# Designing a minibinder against a mycobacterial DUF732 protein

The target was a DUF732 domain-containing protein from *Mycobacterium*.

Target sequence: MGVYLSRDKTATSPGPQTVTISASSAAIAPADGADAQFLSLLDGYGIKDNGKAAIRQRFMELGHHTCFLLLPPRPQSLELTVNNILSAQDQDTAAGNRWPMRFTHDDAEHLAQSAITAYCPSAQK

Starting binder sequence: MSEEEFERRIDEILREAEELLERLKNGPMTEEDVEDIAAGVTPLIRRGYEVKKENPEMDPSAAEKIEQLNEFFEELLKMLNFFEGRAEEGQ

The predicted pose of the binder on its target:
Amino acid sequence: MGVYLSRDKTATSPGPQTVTISASSAAIAPADGADAQFLSLLDGYGIKDNGKAAIRQRFMELGHHTCFLLLPPRPQSLELTVNNILSAQDQDTAAGNRWPMRFTHDDAEHLAQSAITAYCPSAQK
Amino acid sequence: MSEEEFERRIDEILREAEELLERLKNGPMTEEDVEDIAAGVTPLIRRGYEVKKENPEMDPSAAEKIEQLNEFFEELLKMLNFFEGRAEEGQ
């Protein structure tokens, strides 16, 4: 009876079976409202995790780090932040990590804009 | 907030980031360990920029702590990326 922290009961949310019906809807694990908004914006740009939790986690890591970089004090420019995302991808490729998607410069820019919208709208100023 | 409170909150985040980084550096890593550490990293980064939002105009000494914090975040993300990539490849 002591599983009230949803350690086991996280699955009780599947009562309406929405999680099991659509591969294009919300990913396997629930996300909070800002994370859900961020991932939805990425999906609209064609930046998809394809149901892979590790890729989704990586997108959220990049998005939150983008906000940390863009906000004062000591803000980075958006251009440097976008280049930082591309550099991280290049390091992945050099290490032999396989990712389902190769980011173009536009993809990295869209990720950064999506992070601003979902996580830190004040960064535009 | 006061400069003292800002530095205290950043120091707390730095300490937590260092603890996560030490876990990545020092132990054999299971997939569960990597997932647990990753789950802690994104909220920690969010706390970092939430503190920045509350003090957008701070003096240079406090800004140095922001740079130090980012160095920890970059190392954390680099190491997580390494372990996450290996876990997927090893499946």

All structures and outcomes here are computational predictions, and none was confirmed by experiment.

## Design 1

The starting binder was the parent for three changes: Tyr49 to Val, Met58 to Ala and Asn81 to Gln. Tyr49, in helix 2, hydrogen-bonded to target His64 and lay against Cys67, Phe68 and Leu71. Loop residue Met58 touched target Pro73, while Asn81, in helix 3, met target Arg58 and hydrogen-bonded to Asp92.

Computed binding held steady, and the parent stayed. Val49 reached only Cys67 and Phe68, Ala58 kept its contact, and Gln81 lost the hydrogen bond. A new bond from binder Lys53 to the backbone of target Tyr119 may have compensated.

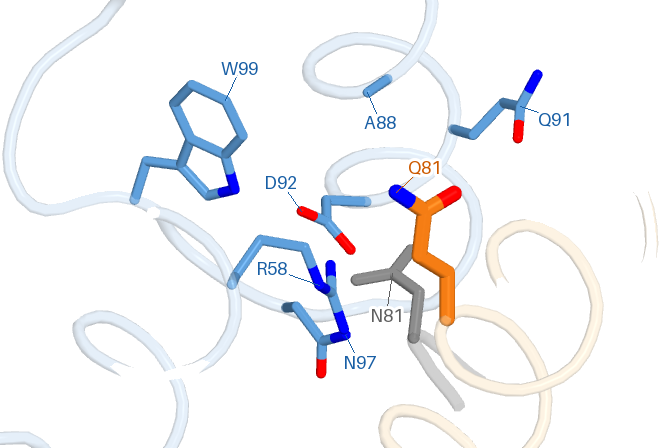
Asn81 (gray) to Gln (orange), with target residues including Arg58 and Asp92 in blue. The close-ups each come from a single predicted structure, whose polar contacts are dashed; a bond that most other predictions lack is treated as absent in the text.

## Design 2

Asn70 was changed to Met. From helix 3, the asparagine hydrogen-bonded to target His65 and rested against Phe68.

Computed binding fell sharply. Met70 touched target Phe68, Leu69 and Gln76 but made no bond to His65. Broader contact apparently could not replace a well-placed polar amide.

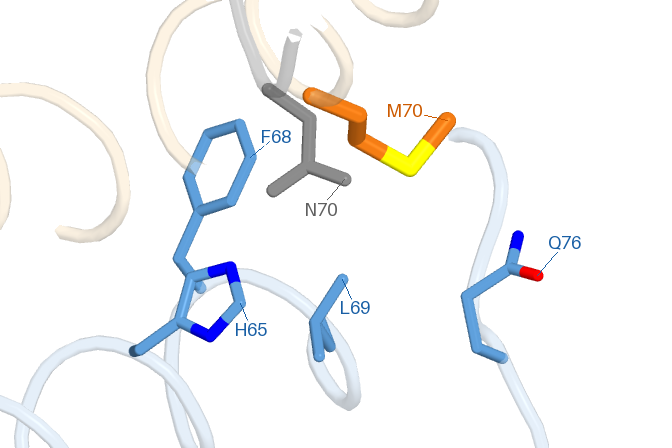
Asn70 to Met, with target His65, Phe68, Leu69 and Gln76.

## Design 3

Glu74 in helix 3, which only grazed target His65 and Asn84, was changed to Ala.

This was a poorer predicted binder. Ala74 still brushed His65, and binder Ile45 lost contact with that histidine. These small differences did not clearly explain the decline.

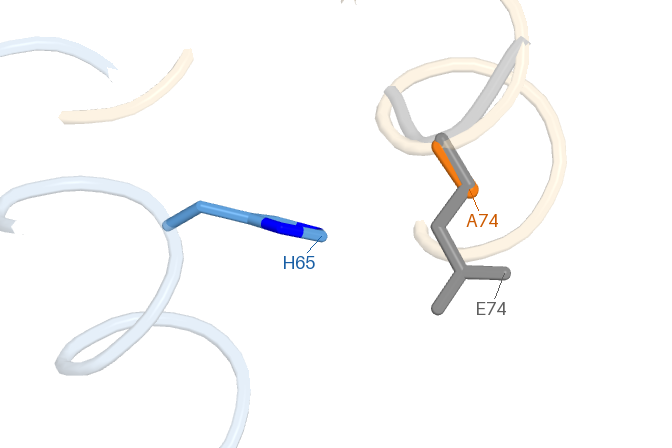
Glu74 to Ala beside target His65, with the old binder overlaid on the new pose.

## Design 4

Tyr49 was changed to Phe, removing the hydroxyl from the residue that hydrogen-bonded to target His64 and lay against Cys67, Phe68 and Leu71.

Predicted binding was essentially unchanged, and the parent was retained. Phe49 kept the packing without the hydrogen bond. Together with the valine in Design 1, this suggested that nonpolar contact mattered more here than the hydroxyl.

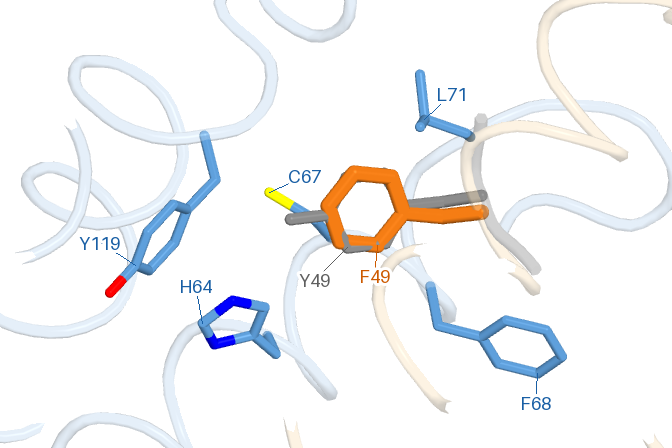
Tyr49 to Phe, with target His64, Cys67, Phe68 and Leu71.

## Design 5

Arg46 was changed to Gln, Asn55 to Tyr and Asn70 to Ala. Arg46, in helix 2, formed a salt bridge with target Asp32 and touched His64. Loop residue Asn55 skimmed target Pro73, and Asn70 bonded to target His65.

Together, the changes were expected to hurt. Gln46 kept only His64, Tyr55 remained peripheral, and Ala70 kept only Phe68. Losing either the salt bridge or the hydrogen bond could have been responsible.

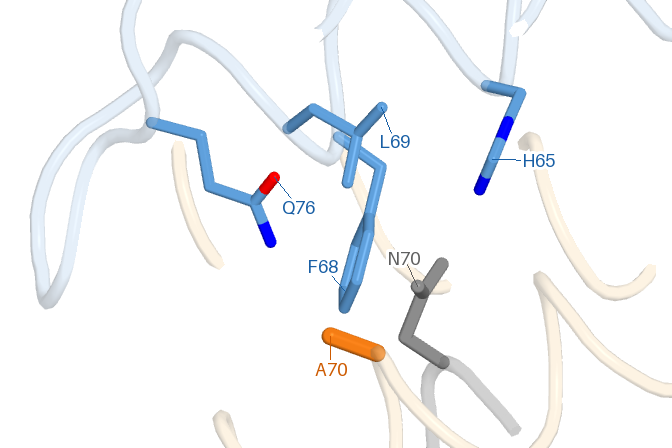
Asn70 to Ala, with target His65 and Phe68.

## Design 6

This design combined Tyr49 to Val, Pro56 to Val and Ile66 to Trp. Tyr49 spanned target His64, Cys67, Phe68 and Leu71. Pro56, in the loop, rested on target Pro72, and Ile66, in helix 3, brushed target Phe68, Pro73 and Arg74.

Computed binding went down. Val49 again covered less surface, Val56 made no steady contact, and Trp66 lay against Phe68 and Pro73. Binder Lys52 lost its bond to the Pro73 backbone. Since Val49 had been tolerated earlier, a disturbed fit along this target loop seemed the likelier cause.

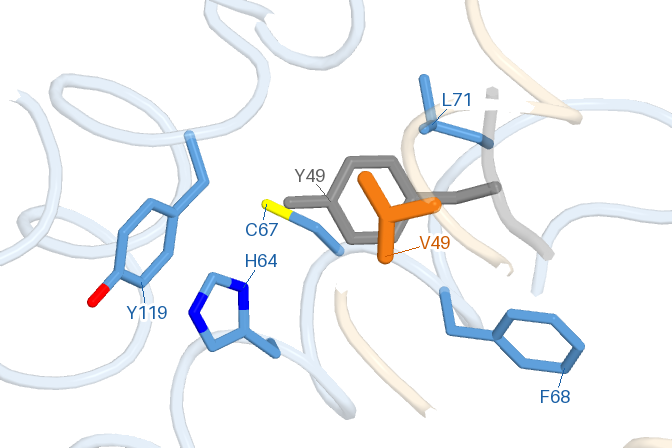
Tyr49 to Val, with target His64, Cys67, Phe68 and Leu71.

## Design 7

The changes were Gly48 to Met in helix 2, and Leu69 to Arg and Phe82 to Leu in helix 3. Leu69 sat against target Phe68, which Gly48 barely reached. Phe82 grazed target Asn97.

The result was a much poorer predicted binder, with no reliable placement on the target. Added bulk and charge beside the nonpolar Phe68 ring may have spoiled the fit, but no single change could be blamed.

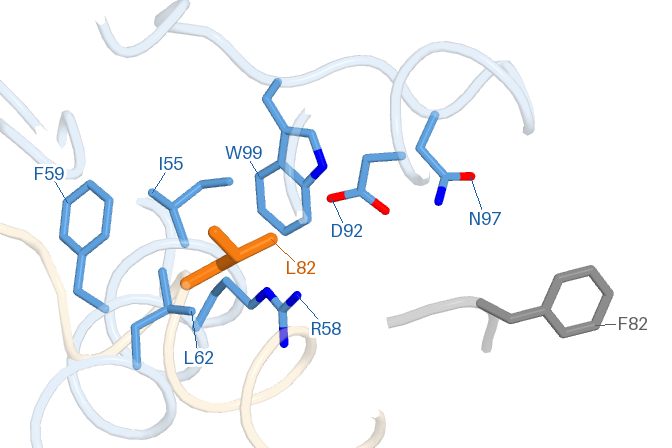
Phe82 to Leu, overlaid on the parent's pose, with target residues including Arg58, Asp92 and Asn97.

## Design 8

Thr42 was changed to Asn, Lys52 to Thr and Asn70 to Gln. Thr42, in helix 2, touched target His64. Further along that helix, Lys52 hydrogen-bonded to the backbone of target Phe68, Leu71 and Pro73. Asn70 bonded to target His65.

Computed binding dropped steeply, and the binder's position became too uncertain to assign contacts. Threonine was probably too short to replace the lysine, and glutamine may have misplaced the amide at position 70.

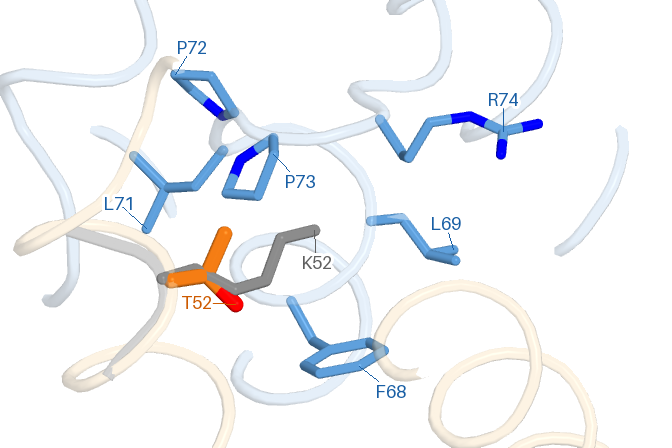
Lys52 to Thr, overlaid on the parent's pose, with target Phe68, Leu71, Pro72 and Pro73.

## Design 9

Glu84 was changed to Arg. In helix 3, the glutamate sat close to another negative charge, target Glu61.

Computed binding went up, and this design became the parent. Arg84 formed a salt bridge with Glu61. Turning repulsion into attraction probably outweighed the new proximity to positively charged target Arg58.

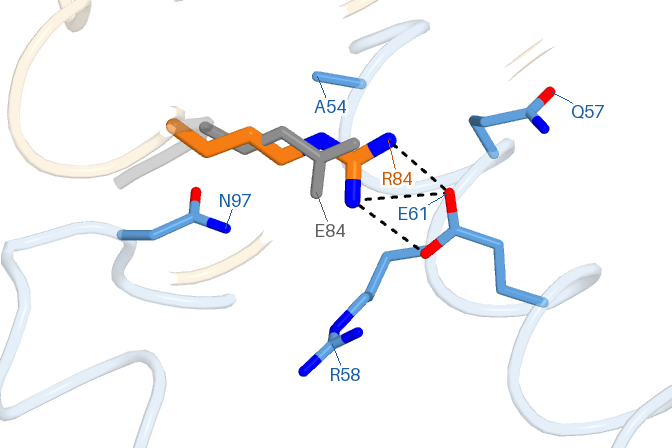
Glu84 to Arg near target Arg58 and Glu61, with the old binder overlaid on the new pose.

## Design 10

The new parent received Phe6 to Leu, Ile45 to Leu and Leu77 to Phe. Phe6, in helix 1, had no steady target contact. Ile45, in helix 2, touched target His64. Leu77, in helix 3, lay against target Glu61 and His65, with a backbone hydrogen bond to Arg58.

These changes were expected to hurt badly. The binder adopted a different pose, in which neither new leucine held the target and Phe77 merely brushed target Gln17. All three remained hydrophobic, so side-chain shape probably mattered, whether at the interface or within the binder.

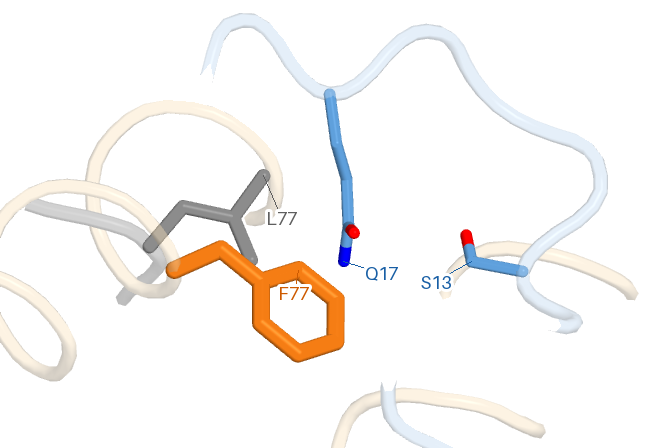
Leu77 to Phe near target Ser13 and Gln17, with the old binder overlaid on the new pose.

## Design 11

Asn81, which touched and hydrogen-bonded to target Asp92, was changed to Gln on its own.

The change was predicted to be about neutral and was not kept. Gln81 preserved the bond and also reached target Arg58, suggesting that either amide suited this polar site.

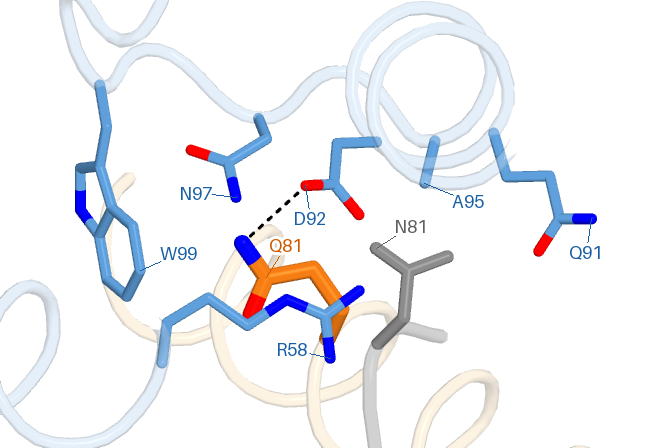
Asn81 to Gln, with target Arg58, Asp92 and Asn97.

## Design 12

Three changes fell in helix 3: Leu80 to His, Phe82 to Val and Arg84 to Ile. Leu80 grazed target Glu61, Phe82 had no steady contact, and Arg84 formed the salt bridge to Glu61.

Predicted binding weakened. His80 hydrogen-bonded to Glu61, Val82 skimmed target Ala95, and Ile84 touched target Asn97. The new hydrogen bond may have been a poor substitute for the charge pair.

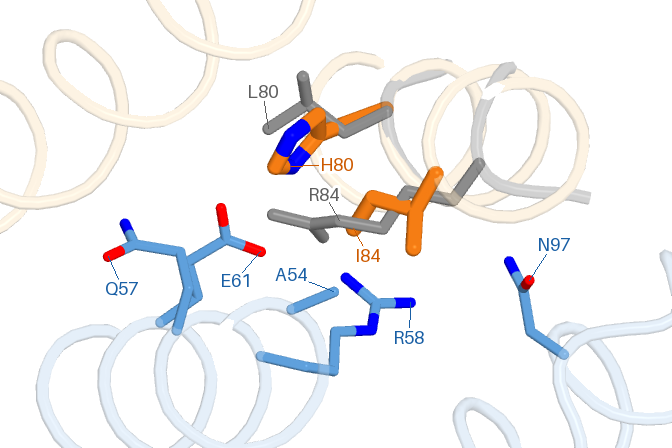
Arg84 to Ile and Leu80 to His, with target Arg58, Glu61 and Asn97.

## Design 13

Leu14 was changed to Met, Pro60 to Glu and Asn81 to Gln. Neither Leu14, in helix 1, nor Pro60, in helix 3, had a steady target contact. Asn81 bonded to target Asp92.

This was a better predicted binder and became the parent, carrying all three changes forward with Arg84. Gln81 kept the Asp92 bond, touched target Arg58 and added a backbone hydrogen bond to target Asn97. Arg84 no longer lay close to Arg58. Because Gln81 alone had been neutral, Met14 or Glu60 may have helped indirectly, although neither made steady contact.

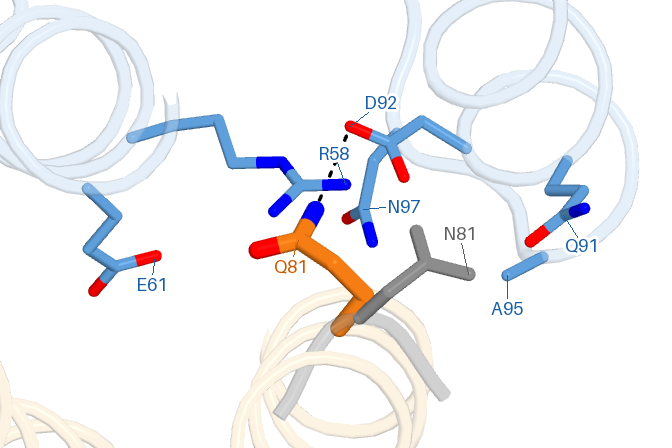
Asn81 to Gln, with target Arg58, Asp92 and Asn97.

## Design 14

The changes were Ala39 to Ser in helix 2, and Ser61 to Ala and Gly85 to Ser in helix 3. Ala39 brushed target Gln57, Ser61 had no steady contact, and the Gly85 backbone hydrogen-bonded to target Asn97.

Computed binding hardly moved, so the parent stood. Ser39 and Ala61 gained no contacts, while Ser85 kept the Asn97 bond and added one to the backbone of target Ala95. At the edge of the interface, such a bond may offer little advantage over bonding to water.

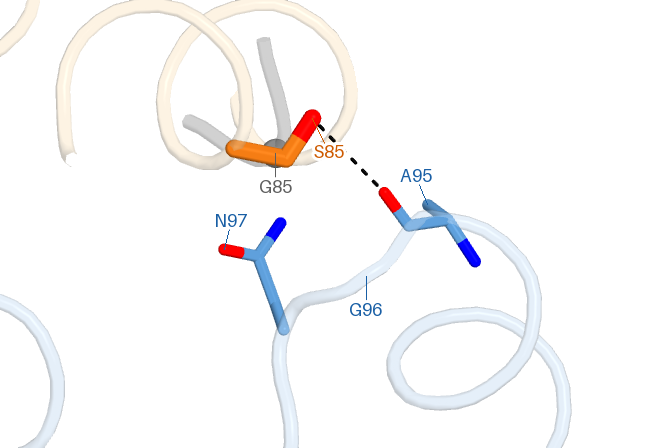
Gly85 to Ser, with target Ala95, Gly96 and Asn97.

## Design 15

Lys52 was changed to Arg, Pro56 to Phe and Arg84 to Tyr. Lys52 bonded to the backbone of target Phe68, Leu71 and Pro73. Pro56 rested on target Pro72, and Arg84 paired with target Glu61.

Computed binding declined. Arg52 bonded to Pro72 in place of Pro73, and Phe56 had no steady contact. Tyr84 hydrogen-bonded to Glu61 and touched target Ala54, Arg58 and Trp99. That wider contact apparently did not offset the lost salt bridge or the altered fit at the loop.

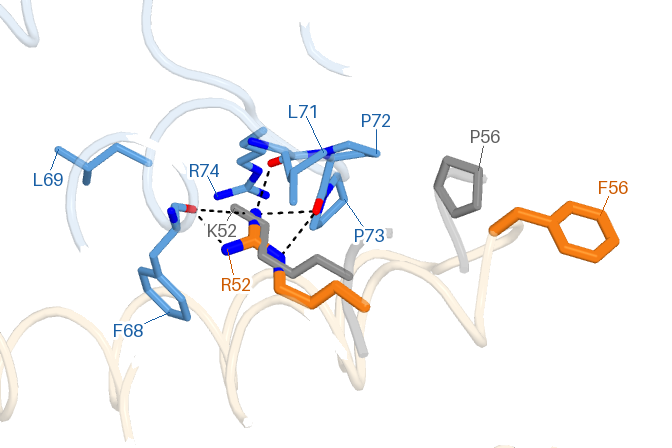
Lys52 to Arg and Pro56 to Phe, with target Phe68, Leu71, Pro72 and Pro73.

## Design 16

This design combined Lys52 to Thr, Leu77 to Lys and Arg84 to Leu. Lys52 gripped the target backbone from Phe68 to Pro73, Leu77 lay against target Glu61 and His65, and Arg84 paired with Glu61.

It was a far poorer predicted binder. Thr52 bonded only to the Pro72 backbone, Lys77 shifted to target Arg58, and Leu84 barely reached target Asn97. Binder Glu35 and Ala38 also lost hold of target Ala54 and Gln57. The damage probably reflected losses at several sites.

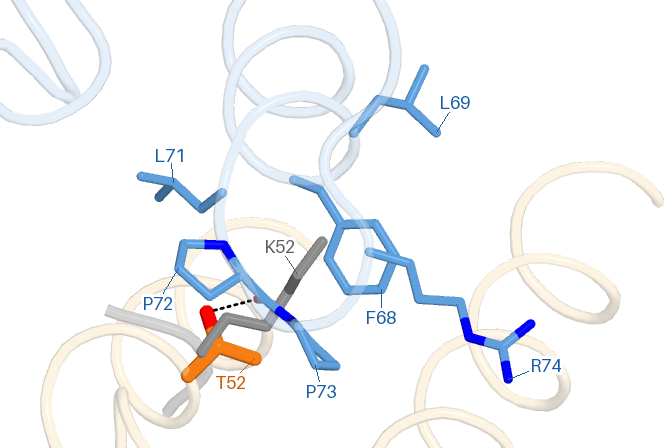
Lys52 to Thr, with target Phe68, Leu71, Pro72 and Pro73.

## What the predictions favor

Design 13 was the best overall and a much better predicted binder than the start. It carried Leu14 to Met, Pro60 to Glu, Asn81 to Gln and Glu84 to Arg.

Final binder sequence: MSEEEFERRIDEIMREAEELLERLKNGPMTEEDVEDIAAGVTPLIRRGYEVKKENPEMDESAAEKIEQLNEFFEELLKMLQFFRGRAEEGQ

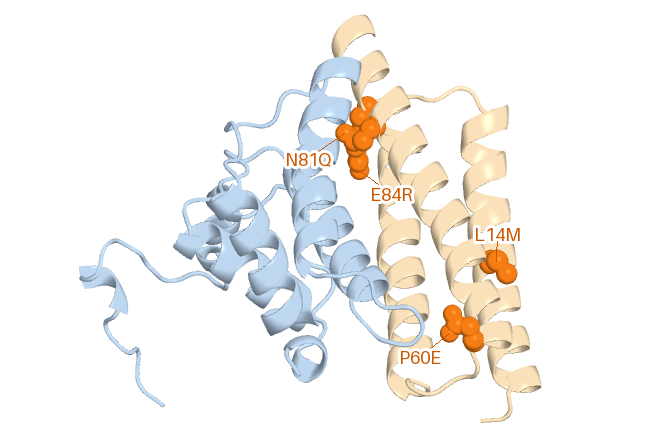
The final complex, with the target pale blue, the binder pale orange and the side chains that differ from the start as orange spheres.

The predictions favored an interface built on binder helices 2 and 3. Nonpolar residues at 49, 66, 69 and 73 surrounded target Phe68, while Ile45 met target His64 and Leu77 met His65. Position 49 accepted Tyr or Phe, and Val in one combination.

The best-supported polar choices, each tested by a single change, were Asn70 facing target His65 and Arg84 facing target Glu61. Glu74 was also preferred to Ala, for unclear reasons. Position 81 took either Asn or Gln opposite target Asp92. Evidence from combined changes supported keeping Lys52 and Pro56 against the target's proline-rich loop and Arg46 against target Asp32.

The predictions argued against a negative charge at 84, loss of the short amide at 70 and, less certainly, a short side chain at 52 or added bulk and charge around target Phe68. Extra contacts alone did not reliably raise computed binding.